Mutations in a minibinder directed at tobacco proteinase inhibitor I-B

The target was proteinase inhibitor I-B from Nicotiana tabacum: PGVTKERWPELLGTPAKFAMQIIQKENPKLTNVQTVLNGTPVTEDLRCNRVRLFVNVLDFVVQTPQVG

The starting design was a 94-residue minibinder: SREEFIEIFRDFSEKIGIAIIEQLEAMGGPMSPSMRRLAELAEDLIYYARKKRLEEALEAFRELAEVVELIPELPPEYKNYARGALLIIAKIEH

Predicted starting complex, target first:
Amino acid sequence: PGVTKERWPELLGTPAKFAMQIIQKENPKLTNVQTVLNGTPVTEDLRCNRVRLFVNVLDFVVQTPQVG
Amino acid sequence: SREEFIEIFRDFSEKIGIAIIEQLEAMGGPMSPSMRRLAELAEDLIYYARKKRLEEALEAFRELAEVVELIPELPPEYKNYARGALLIIAKIEH
Repeated sequence: PGVTKERWPELLGTPAKFAMQIIQKENPKLTNVQTVLNGTPVTEDLRCNRVRLFVNVLDFVVQTPQVG
Repeated sequence: SREEFIEIFRDFSEKIGIAIIEQLEAMGGPMSPSMRRLAELAEDLIYYARKKRLEEALEAFRELAEVVELIPELPPEYKNYARGALLIIAKIEH
């Protein structure tokens, strides 16, 4: 059946602008795709419509993006 | 759009080239042959990105992917950057 993608290991190392477009195109229900500077504390809540893109100072993705 | 991905690839290529040069300068010391080749590829990335010669930038990334494997002192994220560049190009072409 139609399995909705929730992880993007292939986007590790890509610029956040690219990763955002790929994620939103592949899963349009993700209404909250945001960048977070890696190492910044984040809440431990889980959101089914959110992807946090953990990035370095150059805005490159440094952790595998995933829903949560 | 395709044009947007092209500009993303150009900008990414330039930033990676600059980051590599800064990384090699920060490491100091004598440069191995692999490190010298990496510096040359980084300069190529900057030049071709600024000239919008994206096929040449892509070829530099293909060799960069091999060369980074030969430099254990290099931070491991550089392996991811080469693969990331190749993914952007694949999306431009499809």

The site centered on a hydrophobic stretch of the target, formed by Pro15, Phe18, Ile22 and Phe60, with polar residues such as Glu10, Lys17 and Asn56 nearby. The binder met it with helix 1 (Phe5, Ile8, Phe12, Lys15, Ile16) and helix 4 (Asn80, Tyr81, Arg83, Leu87, Ile88, Lys91). All structures and binding outcomes were computed, not measured. Each trial mutated the reference, the best design so far, and was compared with it.

In trial 1, F5A/I16L/K91Y left predicted binding essentially where it was. Binder Ala5 lost the phenylalanine's contacts with target Phe18 and Gln21, while Leu16 and Tyr91 kept their predecessors' partners. The ring at position 5 therefore appeared dispensable.

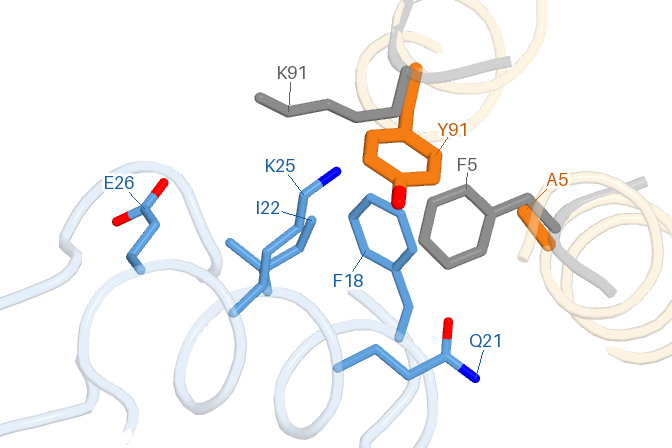
K91Y and F5A near target Phe18, Gln21 and Ile22, with old side chains gray, new ones orange and target residues blue. Each close-up shows one of several predicted models, with close polar atoms joined by dashes; a bond that most other predictions lack is treated as absent in the text.

In trial 2, E4Q/F5G/L87Y was expected to leave binding about as it was. Binder positions 4 and 5 fell out of contact, and Ile8 lost target Pro15 and Lys17. The larger Tyr87 added a contact with target Leu11, possibly offsetting those losses.

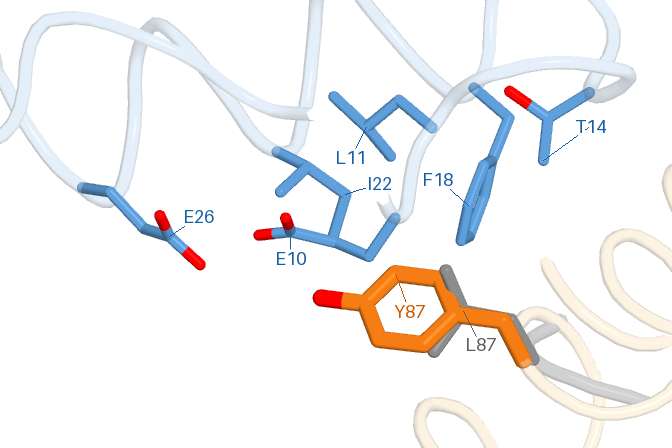
L87Y beside target Glu10, Leu11 and Phe18.

In trial 3, N80V/Y81W/I88V made the modelled binder far less sticky toward the target. Binder Trp81, lacking the tyrosine hydroxyl, lost the hydrogen bond to target Asn56 and traded Gly13 for Leu58. Both valines kept their predecessors' partners, which made Y81W a plausible cause, though it was not tested alone.

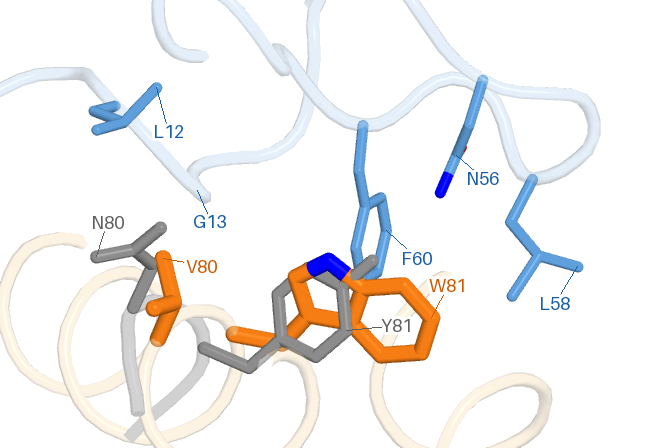
Y81W and N80V beside target Leu12, Asn56, Leu58 and Phe60.

Carrying R83Y/K91L in trial 4, the design was predicted to be a weaker binder than the reference. Binder Arg83 had hydrogen-bonded to the backbone of target Glu10 and Leu12, whereas tyrosine found no lasting partner. Leu91 still lay against target Phe18 and Ile22 but lacked the lysine's charge. Either loss could have mattered.

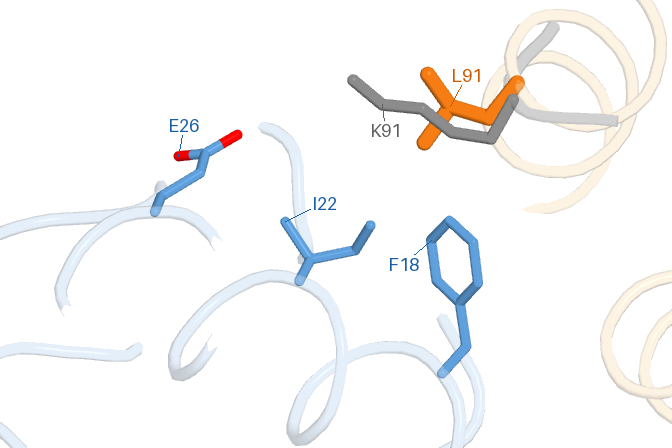
K91L beside target Phe18, Ile22 and Glu26.

The R2S/F5D/P30G form, in trial 5, was computed to grip the target about as tightly. Binder positions 2 and 30 lay outside the interface, and the charged Asp5 left target Phe18 and only grazed Gln21. Other contacts shifted in both directions: binder Glu4 gained a salt bridge to target Lys17, while binder Tyr81 lost its bond to Asn56. Losing that bond was thus unlikely to explain trial 3 alone.

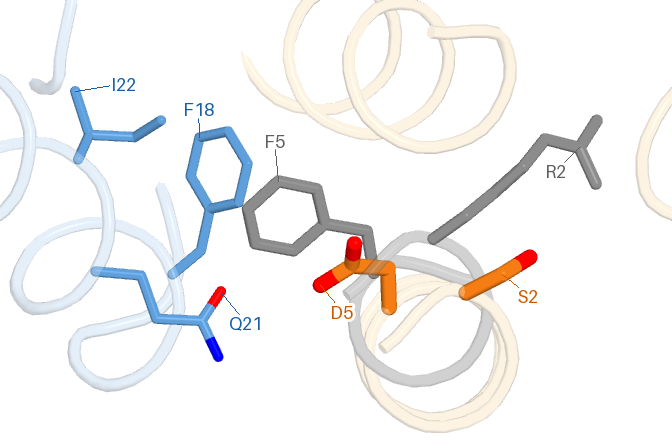
F5D and R2S, shown with target Phe18, Gln21 and Ile22.

For I8L/R83M/L87T in trial 6, the prediction was slightly improved binding, and this variant became the reference. Binder Met83 gave up the arginine's hydrogen bonds, but Thr87 bonded to the backbone of target Glu10 while staying against Phe18, perhaps compensating. Binder Leu8 lost target Pro15, and binder Lys91 gained a salt bridge to Glu26.

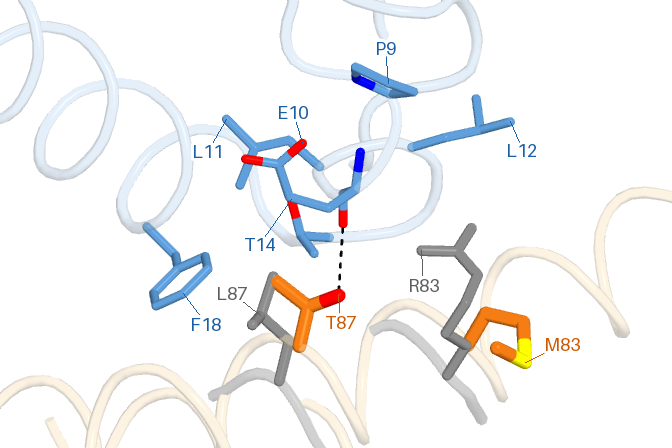
L87T and R83M near target Glu10, Leu12 and Phe18.

In trial 7, M31S/N80V/K91T pushed predicted binding sharply downward. The short, neutral Thr91 kept target Phe18 but lost Ile22 and the salt bridge to Glu26. Binder Ser31 was away from the interface, and Val80 still touched target Leu12, although N80V had now accompanied two large losses.

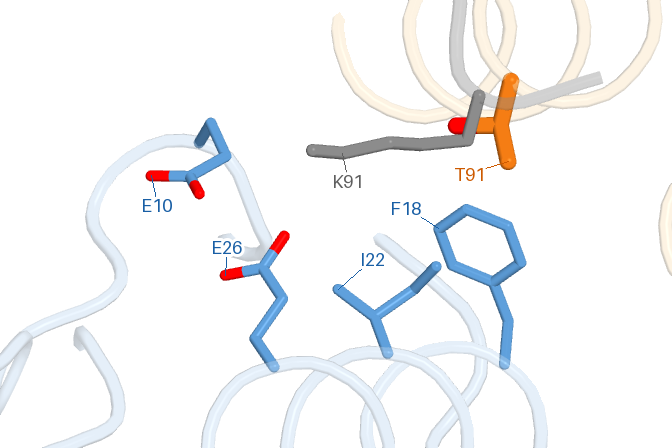
K91T near target Phe18, Ile22 and Glu26.

In trial 8, F12V/T87Y/K91H was expected to weaken binding greatly. Binder Val12 still met target Pro15 and Phe60, presumably covering them less fully than a ring had. Tyr87 lost the bond to the target Glu10 backbone, and His91 lost target Ile22 and Glu26. Since tyrosine at 87 had been tolerated in trial 2, the other mutations were likelier causes.

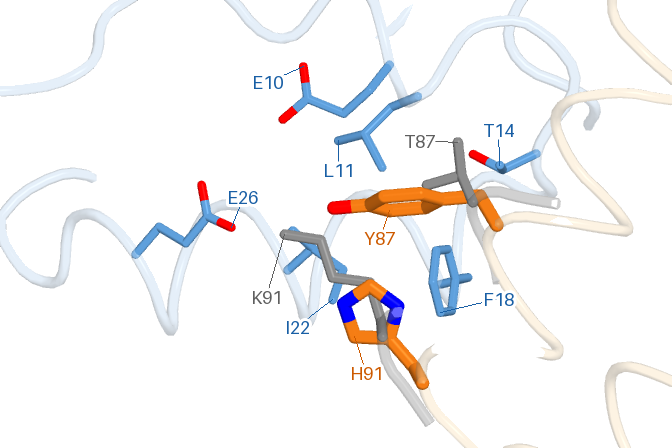
T87Y and K91H near target Glu10, Leu11, Phe18 and Ile22.

In trial 9, I16L/T87L rendered the modelled binder neither noticeably more nor less sticky. Binder Leu16 only brushed target Phe60, and Leu87 kept the threonine's packing without its hydrogen bond. The salt bridge from binder Lys91 to target Glu26 also disappeared, suggesting that neither polar link was essential.

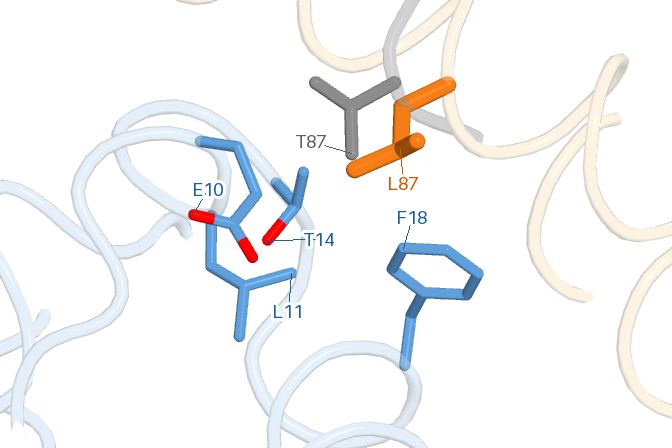
T87L beside target Glu10 and Phe18.

Carrying F5T/L8I/I16L in trial 10, the design was predicted to be a slightly stronger binder and became the reference. Restoring binder Ile8 recovered the contact with target Pro15, the smaller Thr5 touched only target Phe18, and Leu16 rested on target Phe60. Helix 1 may have seated better, but no single mutation could be credited. Binder Lys91 lost its salt bridge and lay near the like charge of target Lys25.

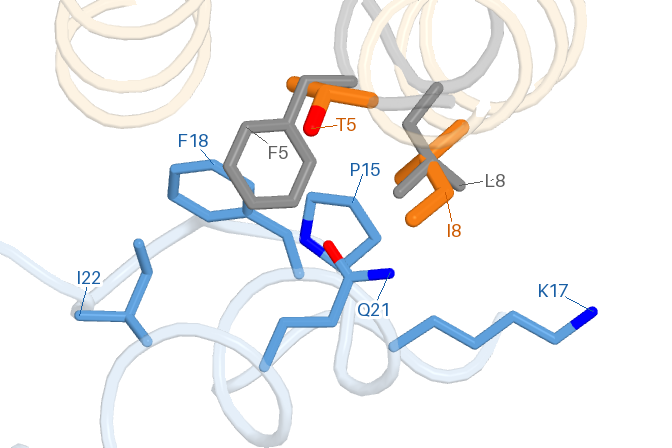
L8I and F5T beside target Pro15, Lys17 and Phe18.

The Q23V/K91Y form, in trial 11, was computed to hold the target about as tightly as the reference. Binder position 23 made no lasting contact. Tyr91 stayed on target Phe18 and Ile22, removed the charge near Lys25 and hydrogen-bonded to Glu26, yet this seemingly favorable chemistry brought no clear gain.

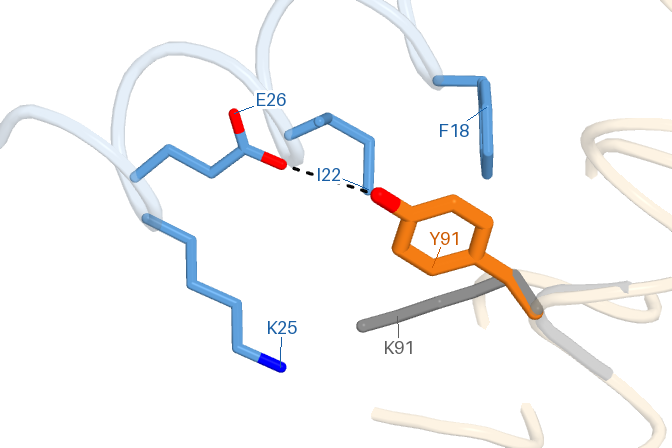
K91Y beside target Phe18, Ile22, Lys25 and Glu26.

For T5I/N80E/T87L in trial 12, the prediction was impaired binding. Binder Ile5 only skimmed target Phe18 and Gln21, Leu87 lost the backbone bond to target Glu10, and Glu80 placed a longer, charged side chain on target Leu12. Earlier tolerance at positions 5 and 87 pointed tentatively to N80E.

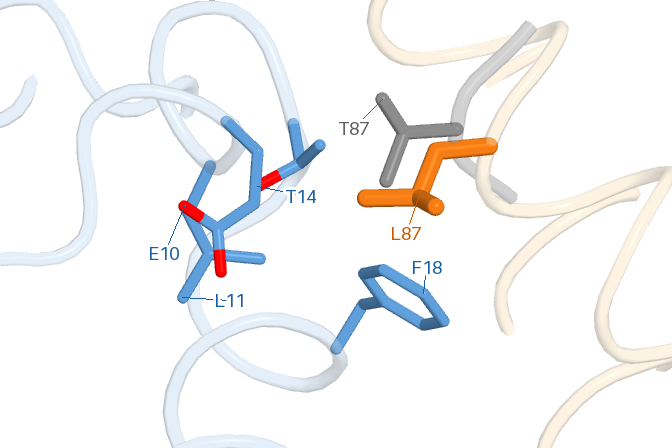
T87L near target Glu10, Leu11, Thr14 and Phe18.

In trial 13, T5F/K51E/K91Y moved predicted binding in neither direction. Binder Phe5 reached target Gln21 and Ile22 as well as Phe18, Tyr91 kept the lysine's packing, and Glu51 lay off the interface. Binder Thr87 lost its backbone bond. Broader contact at position 5 again seemed to count for little.

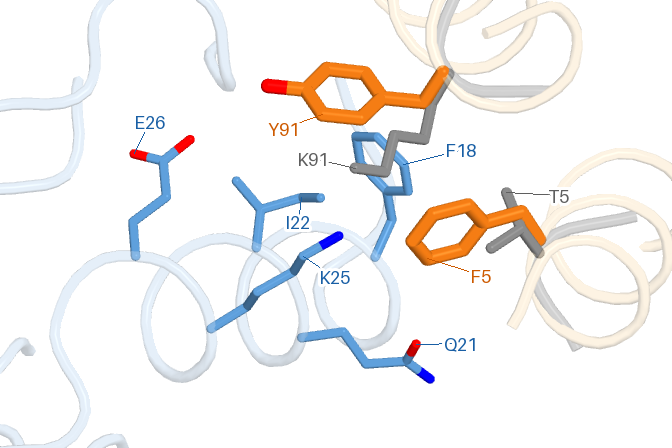
K91Y and T5F beside target Phe18, Gln21 and Ile22.

In trial 14, I8V/K15L/K91D was expected to leave binding much the same. Binder Val8 no longer reached target Phe18, and Leu15 stayed on target Phe60 while its neighbor Leu16 came away. Asp91 lost target Ile22 but removed the positive charge near Lys25, a possible trade-off. Loss of Ile22 therefore did not by itself explain trials 7 and 8.

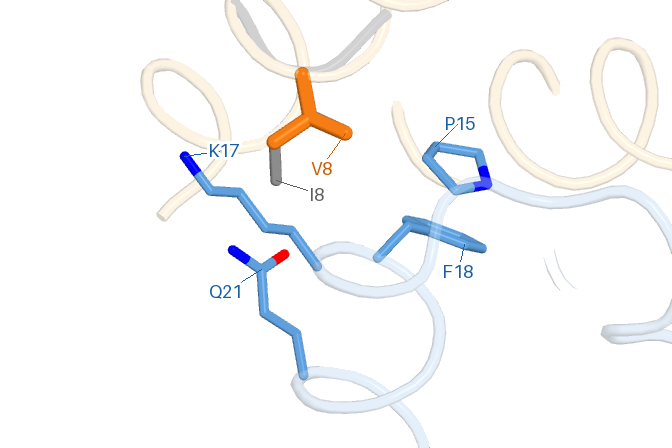
I8V near target Pro15, Lys17 and Phe18.

In trial 15, K79R/A85G made the modelled binder stickier toward the target, and both mutations were carried forward. Neither helix 4 position contacted the target steadily before or after, and binder Thr87 lost its bond to target Glu10. The contacts did not explain the gain.

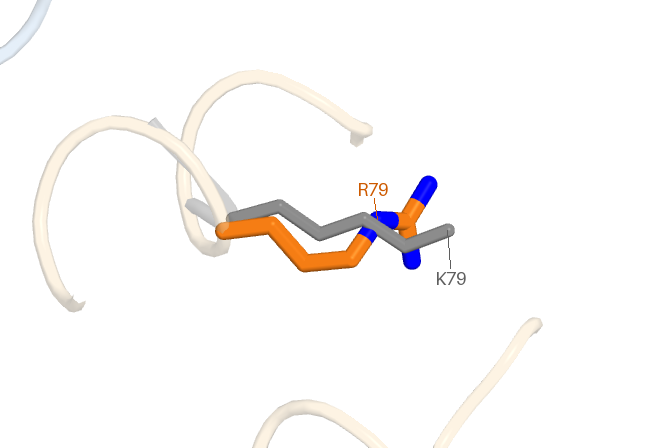
K79R, with no target residue close enough to be drawn.

Carrying M35E/N80D/K91Y in trial 16, the design was predicted to bind much like the reference. Binder Glu35 lay outside the interface, and Tyr91 again covered target Phe18 and Ile22. Asp80 stayed on target Leu12, and its resemblance to asparagine suggested that shape mattered more there than charge.

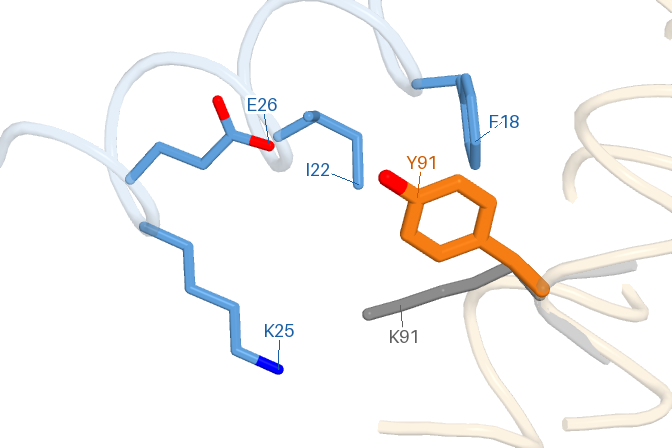
K91Y near target Phe18, Ile22 and Lys25.

The F12M/I88W form, in trial 17, was computed to grip the target far less tightly. The binder could not be placed reliably, so its new contacts were unknown. Binder Phe12 and Ile88 had both pressed on target Pro15, and removing a ring from one while adding bulk to the other may have spoiled that fit.

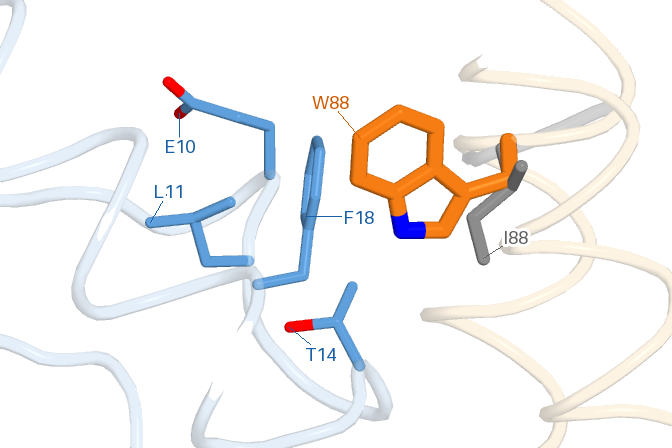
I88W near target Glu10, Leu11, Thr14 and Phe18, with the old binder laid onto the new pose.

For L16I/Y78F in trial 18, the prediction was impaired binding. Binder Ile16 still met target Phe60, and position 78 made no lasting contact with either side chain. Binder Phe12 even gained target Gly13 and Thr14, and Thr87 regained its backbone bond, so the contacts did not account for the decline.

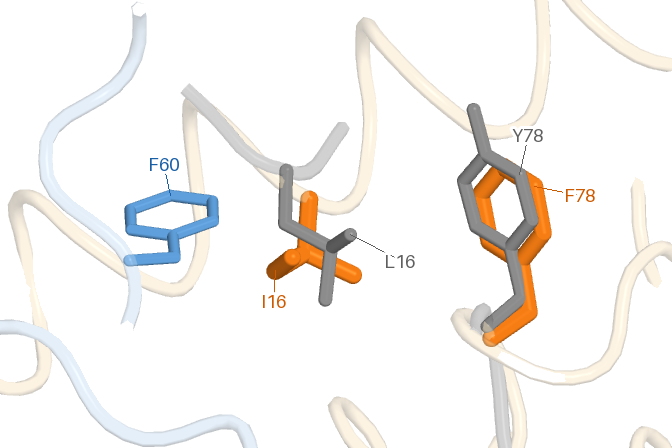
L16I and Y78F, shown with target Phe60.

The best design was that of trial 15, which differed from the start by F5T/I16L/K79R/R83M/A85G/L87T. It was predicted to bind far better than the start, with a confidently modelled interface.

Its sequence was: SREETIEIFRDFSEKLGIAIIEQLEAMGGPMSPSMRRLAELAEDLIYYARKKRLEEALEAFRELAEVVELIPELPPEYRNYAMGGLTIIAKIEH

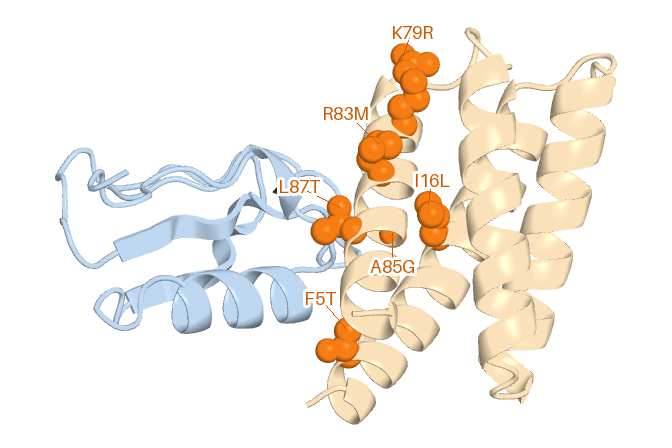
The final complex, with the target pale blue, the binder pale orange and side chains that differ from the start as orange spheres.

Overall, the predictions favored a binder that covered target Pro15, Phe18 and Phe60 with well-fitted hydrophobic side chains: isoleucine at 8 and 88, phenylalanine at 12, leucine at 16 and tyrosine at 81. Around this core they favored asparagine or aspartate at 80, against target Leu12, and lysine or tyrosine at 91, across target Phe18 and Ile22, although aspartate was also tolerated there. Position 15 accepted lysine or leucine against target Phe60. Positions 5 and 87 were permissive, both being threonine in the best design, and no single hydrogen bond or salt bridge appeared essential. Away from the contacts, binder Arg79 and Gly85 were favored as a pair. The predictions argued against smaller or non-aromatic residues at 12, valine or glutamate at 80, tryptophan at 81, valine or tryptophan at 88, and leucine, threonine or histidine at 91, with the caution that each was tested only alongside other mutations.